Shaping a nanobody against a Thalassotalea cell division inhibitor

The surface in question lies on a cell division inhibitor from Thalassotalea, in a chain that may be just one domain of the protein. The binder, a nanobody, comes to cover a patch made of strands, helices and the loops between them.

Target sequence: MNNLTTVSTTAKRPIHWLNVKSIQEVSQASLQYVDICKRHALDKKWVLLVNPEGEAIAALNDLPHLDKSKILKVNTTKTPVSFDNIKSALCKGNCSAVVLCNPCLKQQEIAELQKYARLGKTECVVLTNNKTIH

Starting nanobody: QVQLVESGGGLVQAGGSLRLSCTASGRGASSYDMAWFRQAPGKEREFLATVSWDGSIIYYMDSVKGRFTISRDKGKNTVYLQMDSLKPEDTAVYYCTAGKLISMDFPYWGQGTQVTVSS

Computed backbone of the complex, before any changes:
Amino acid sequence: MNNLTTVSTTAKRPIHWLNVKSIQEVSQASLQYVDICKRHALDKKWVLLVNPEGEAIAALNDLPHLDKSKILKVNTTKTPVSFDNIKSALCKGNCSAVVLCNPCLKQQEIAELQKYARLGKTECVVLTNNKTIH
Amino acid sequence: QVQLVESGGGLVQAGGSLRLSCTASGRGASSYDMAWFRQAPGKEREFLATVSWDGSIIYYMDSVKGRFTISRDKGKNTVYLQMDSLKPEDTAVYYCTAGKLISMDFPYWGQGTQVTVSS
Repeated sequence: MNNLTTVSTTAKRPIHWLNVKSIQEVSQASLQYVDICKRHALDKKWVLLVNPEGEAIAALNDLPHLDKSKILKVNTTKTPVSFDNIKSALCKGNCSAVVLCNPCLKQQEIAELQKYARLGKTECVVLTNNKTIH
Repeated sequence: QVQLVESGGGLVQAGGSLRLSCTASGRGASSYDMAWFRQAPGKEREFLATVSWDGSIIYYMDSVKGRFTISRDKGKNTVYLQMDSLKPEDTAVYYCTAGKLISMDFPYWGQGTQVTVSS
């Protein structure tokens, strides 16, 4: 367990353009989708969800007050989304957030996403089944 | 530079169907992803559906899923929007767009075609 302190009472929670989160359960993923979409709900830019898990993403359907007109869910199971496509999604400025679900990227490429997210002022969240405990 | 021409709009009774078409021309037209947007009076533009340049990715917003079908004829550089089970709230100007789906960057827009659904 890696959260013995309350997150809200940690000194400052700086804006991180890249957040990588290990998700082990469907309910954890659902909470992340709901949280991200709510944080950007008043933004006029898109929230892009790449290959979201169907069971987990269904939680958005239960939010009648969420304006879903700016939420795009892209499923690319036949053709993986390339690093270049992800860079473009982050840096073009059309999205306020991009959520990558289990992307086919090297750790080096994932680390580089922060640069492009900052450039486009686009929050990037990576949700992965891999454990973050090392 | 890509030019887009929509057709097929008109007046239809609720429950009816319309088929919109959009033909793309210009340099590189066949390599763009295509999308349909609409705008009802006094409302913001609404993304509806998209199809990738090679047809491998098709996506619909929940508001139209199951009623609208996007398709693409690559030989004619034409995208279609088949609209079934139309409702009065589908009344809007419908726009064909071209660009890149993964970045939601659709810089090329047609002139729009009016669809009016009477109750």

Numbering runs sequentially along each chain, not by an antibody scheme. The target's strands supply W46, L48, V50, L72, K73 and V74, among others. Its helices add N85, S88, A89 and K92, and its loops include K68, T76, V81 and N94.

All structures here are computed, and every change in binding is a prediction that has not been measured. The starting nanobody has no reliably modelled position on the target. Each mutant makes one replacement in the best design so far and is compared with it.

Problem. What happens with S to Y at position 103, in the nanobody's third binding loop, CDR3?

Solution. The mutant is a poorer predicted binder and is set aside. A small polar side chain becomes a large aromatic one, but neither design docks convincingly, so contacts cannot tell us why it suffers.

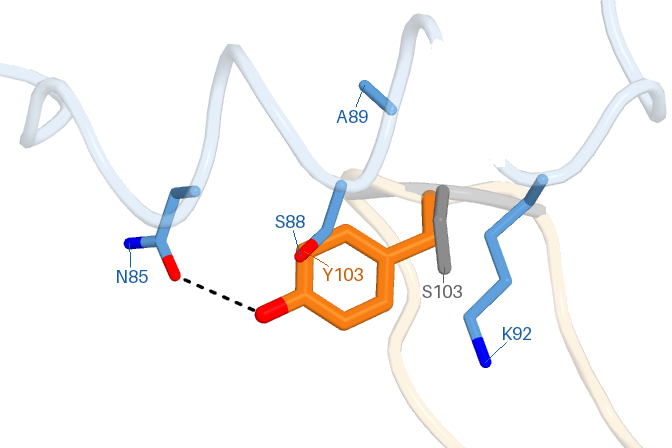
S to Y at position 103 near target N85, S88, A89 and K92, with the old side chain gray, the new one orange and target residues blue. Dashes in these pictures mark polar contacts in a single prediction; the discussion ignores those that don't recur across predictions.

Problem. How does D to Y at position 105, also in CDR3, fare?

Solution. This too is a poorer predicted binder, and D105 stays. The loop gives up a negative charge for a ring, but the placement remains too uncertain to explain the result.

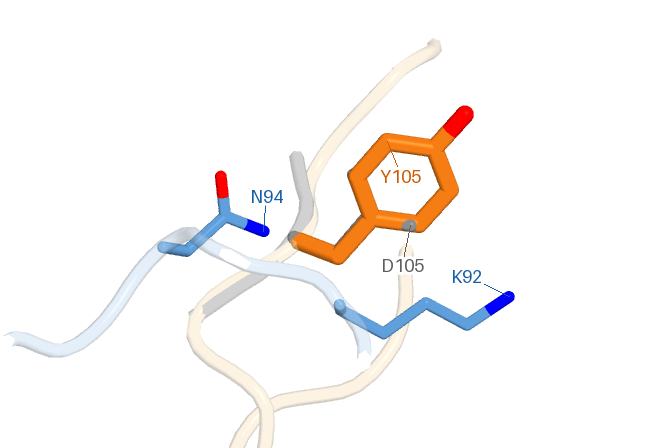
D to Y at position 105, with target K92 and N94.

Problem. What does I to V at position 57, in CDR2, do?

Solution. Predicted binding is about the same. The model does now place the nanobody, with its V57 against target V74 and T76, but trimming one carbon brings no clear advantage. We keep the starting design.

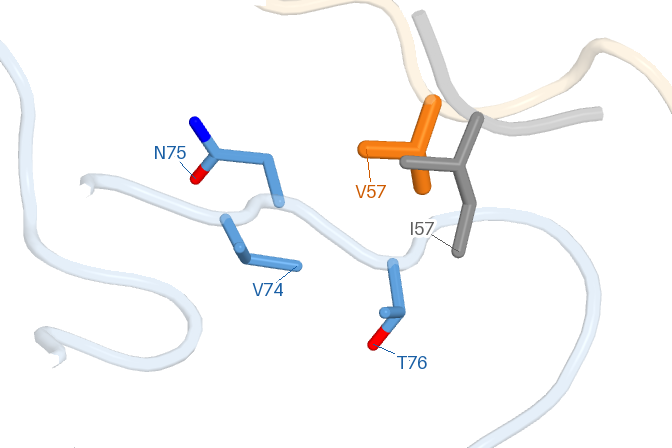
I to V at position 57, with target V74, N75 and T76.

Problem. Staying in CDR2, what about Y to I at position 59?

Solution. We get a far better predicted binder, which becomes the best design so far. The tyrosine version had no dependable placement, whereas I59 sits lightly against target L72, K73 and V74. Such faint contact hardly explains so large a gain. Perhaps the bulky ring kept the nanobody from settling against this strand.

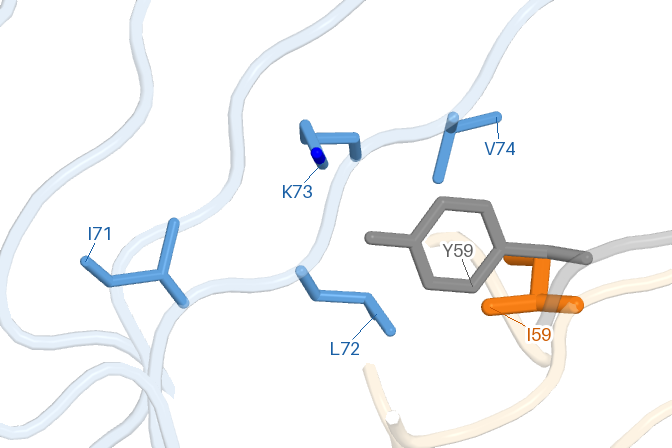
Y to I at position 59, with target I71, L72, K73 and V74.

Problem. What follows from I to V at position 102, in CDR3?

Solution. The result is a poorer predicted binder, so I102 remains. Isoleucine rests against target L48, V81 and N85, and the shorter valine no longer reaches L48. A plausible reading is that it leaves nonpolar space unfilled.

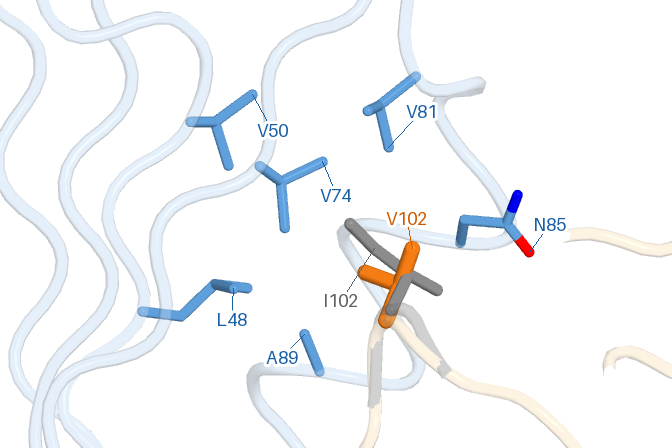
I to V at position 102, with target L48, V50, V74, V81, N85 and A89.

Problem. Does D to E at position 105 matter, given that both residues are acidic?

Solution. It makes a poorer predicted binder and is dropped. The nanobody's D105 forms a salt bridge, a pairing of opposite charges, with target K92. Glutamate still touches K92 but loses the bridge, perhaps because its extra carbon misplaces the charge. Elsewhere, binder K100 gains a hydrogen bond to target N85, while binder M61 leaves target W46.

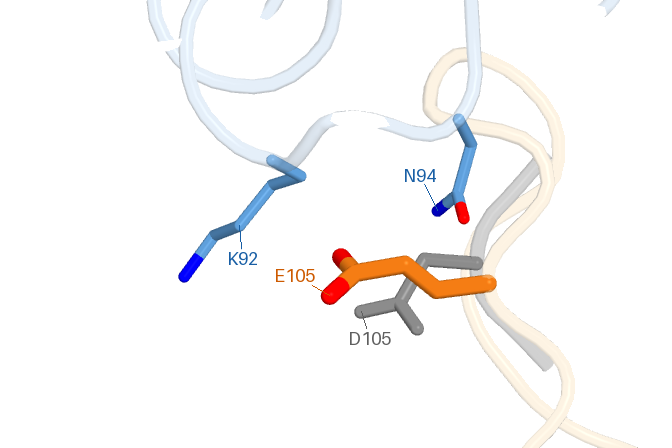
D to E at position 105, with target K92 and N94.

Problem. And D to S at position 105?

Solution. This mutant is a far poorer predicted binder. Short, neutral serine loses both the salt bridge and the packing with target K92, and only grazes target N94. At this stage, both the charge and the length of aspartate seem to matter, and we keep it.

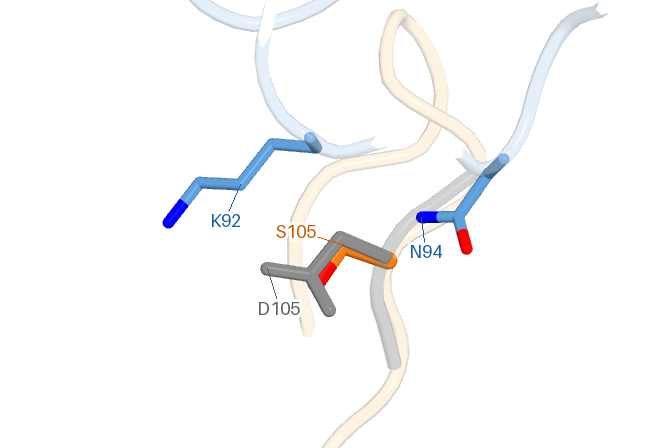
D to S at position 105, with target K92 and N94.

Problem. What is the effect of S to P at position 103?

Solution. Predicted binding hardly moves, and serine stays. Both residues lie against target S88, A89 and K92, and both hydrogen bond to target N94 through the backbone, so the serine hydroxyl appears dispensable. Binder I102 also loses target L48 here, which warns us that this contact alone may not explain the valine result at 102.

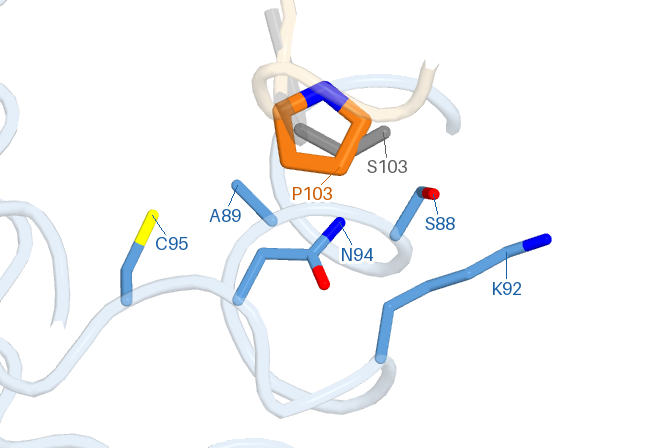
S to P at position 103, with target S88, A89, K92, N94 and C95.

Problem. How does the design respond to I to R at position 102?

Solution. It becomes a far poorer predicted binder, and the replacement is discarded. Where isoleucine met target L48, V81 and N85, arginine leaves the nanobody without a trustworthy placement. Burying a charge among largely nonpolar side chains is costly, and that is the likely cause.

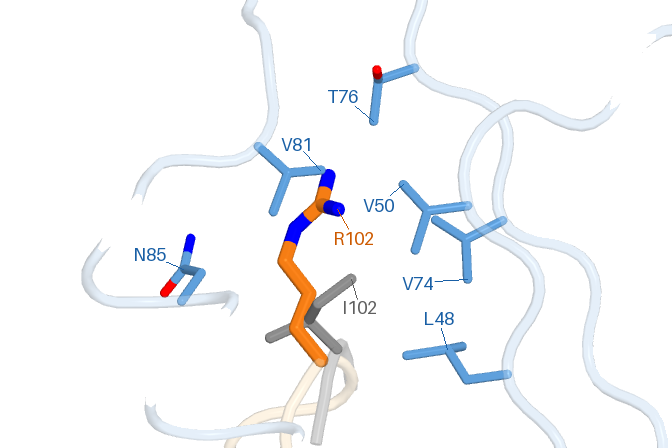
I to R at position 102, laid onto the earlier design's pose, with target L48, V50, V74, T76, V81 and N85.

Problem. What about L to M at position 101, next door in CDR3?

Solution. The mutant is a poorer predicted binder, so leucine is retained. L101 just brushes target V74, while methionine holds no lasting contact, and binder M61 comes away from target W46. The branched leucine may support the loop better than a flexible methionine does.

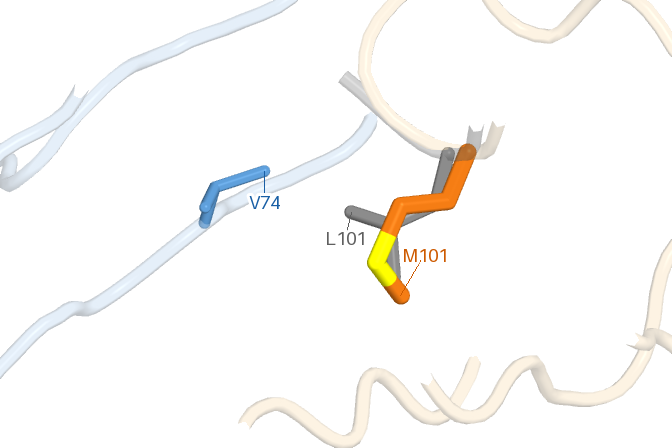
L to M at position 101, with target V74.

Problem. What comes of I to W at position 102?

Solution. A far better predicted binder emerges and becomes the best design so far. Tryptophan keeps the contacts with target L48, V81 and N85 and extends to V50, V74 and T76. Taken with valine and arginine, this suggests a roomy hollow that suits a large, mostly nonpolar side chain.

The rest of the interface adjusts. Binder D62 gains a salt bridge with target K73, while binder I57, M61 and S103 lose touch with target V74, W46 and S88, respectively.

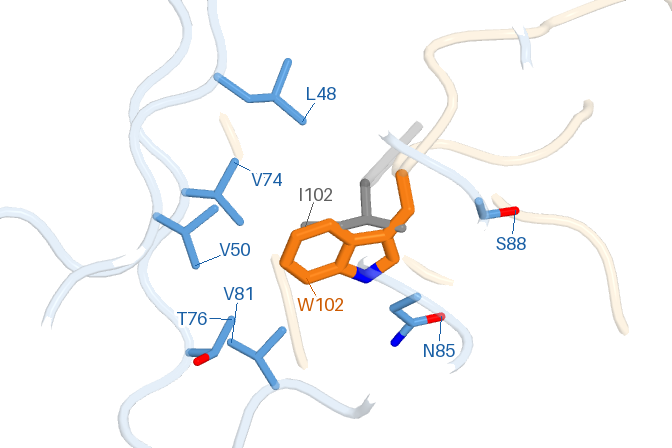
I to W at position 102, with target L48, V50, V74, T76, V81, N85 and S88.

Problem. What does S to D at position 30, in CDR1, change?

Solution. Predicted binding is essentially unchanged, and we keep serine. Neither residue stays in contact with the target, so the added charge presumably has no partner to attract or repel.

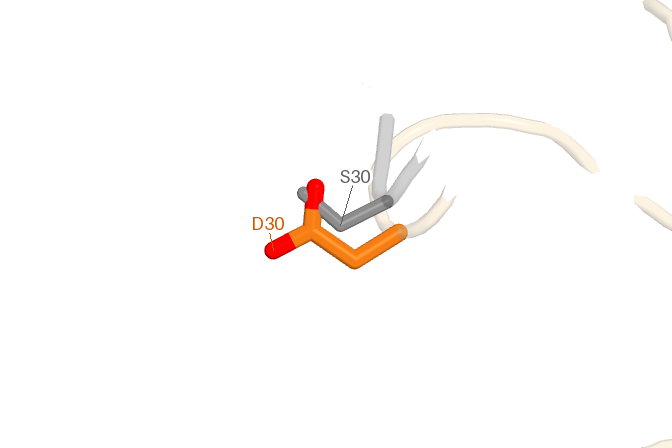
S to D at position 30, with no target residue close enough to draw.

Problem. How does S to Q at position 103 turn out?

Solution. It is neither a better nor a poorer predicted binder to any clear degree, and is not carried forward. Glutamine preserves the contact with target K92 and the backbone hydrogen bond to N94, and also reaches S88. An added contact need not bring a predicted gain.

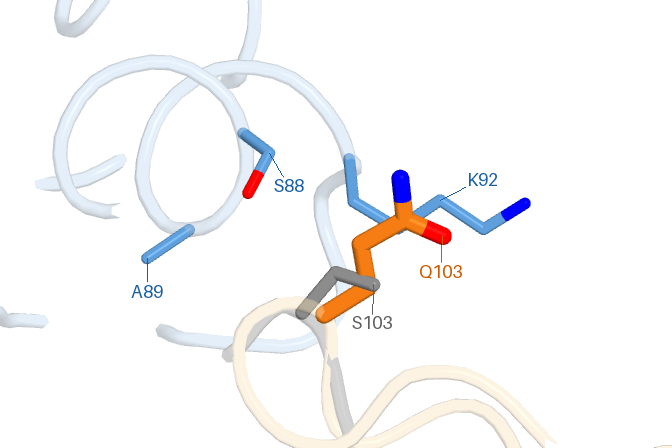
S to Q at position 103, with target S88, A89 and K92.

Problem. What happens with G to Y at position 99, near the start of CDR3?

Solution. This is a better predicted binder and takes over as the best design so far. Neither glycine nor tyrosine makes steady contact with the target, so the effect is probably indirect, perhaps through the shape of the loop. Binder F37 now packs against target W46, I57 against V74, and M61 against L72. Binder D105 loses target K92 altogether, so its salt bridge is not essential in this arrangement.

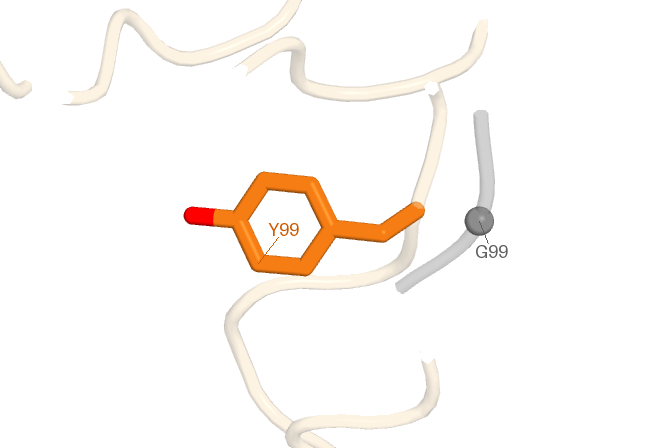
G to Y at position 99, with no target residue close enough to draw.

Problem. What is the consequence of F to Y at position 106, in CDR3?

Solution. We get a poorer predicted binder, and phenylalanine stays. F106 packs against target W46, which tyrosine only skims. Binder F37 also loses W46, M61 loses target L72, and D62 loses a salt bridge with target K68, although I59 gains packing with L72. The added hydroxyl may fit badly among these nonpolar groups and shift the interface.

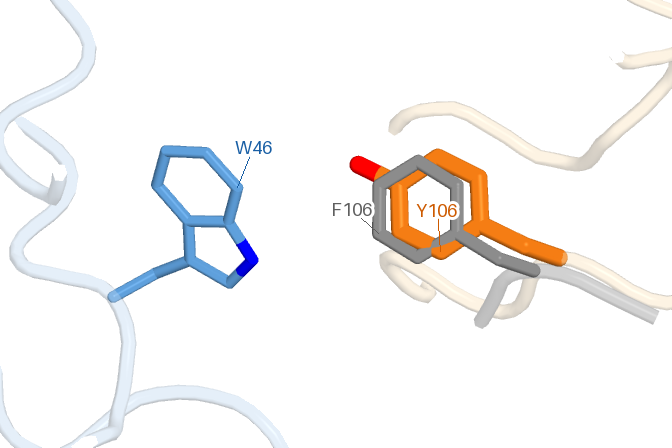
F to Y at position 106, with target W46.

The best design overall carries Y to I at position 59, I to W at position 102 and G to Y at position 99. It is a far better predicted binder than the start, with a confidently modelled interface.

Final nanobody: QVQLVESGGGLVQAGGSLRLSCTASGRGASSYDMAWFRQAPGKEREFLATVSWDGSIIIYMDSVKGRFTISRDKGKNTVYLQMDSLKPEDTAVYYCTAYKLWSMDFPYWGQGTQVTVSS

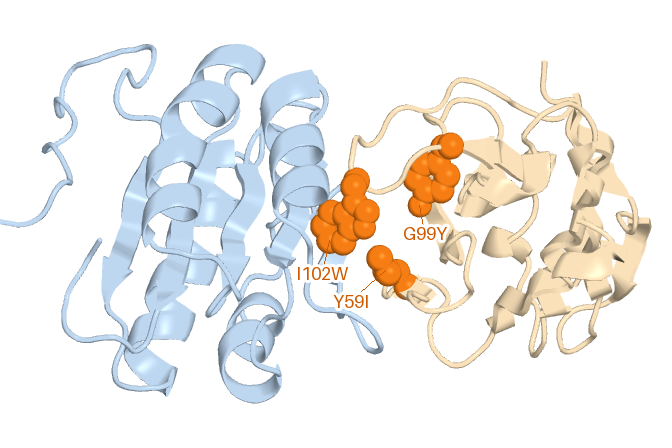
The whole final complex, with the target pale blue, the binder pale orange and the side chains that differ from the start as orange spheres.

What does this target want from a binder? The predictions favor a large, mostly nonpolar side chain at 102. There W102 lies against target V50, V74, T76, V81 and N85 and forms a backbone hydrogen bond with A89. They also favor nonpolar cover for target W46, supplied by binder F37, F47, M104 and F106, with M104 extending to target L48, L72 and C95.

Along the target's strand, the favored design sets the branched I57 and I59 against V74, and M61 against L72. Polar contacts include the salt bridge from binder D62 to target K68 and the backbone hydrogen bonds from binder 103 and 104 to target N94. Serine, proline and glutamine are all tolerated at 103. Tyrosine at 99 is favored without steady contact of its own.

The predictions argue against valine or arginine at 102, tyrosine at 59 or 106, and methionine at 101. Tyrosine at 103 and all the replacements tried at 105 also fare poorly, though these are tested only in earlier designs, and the preferences may shift as the interface does.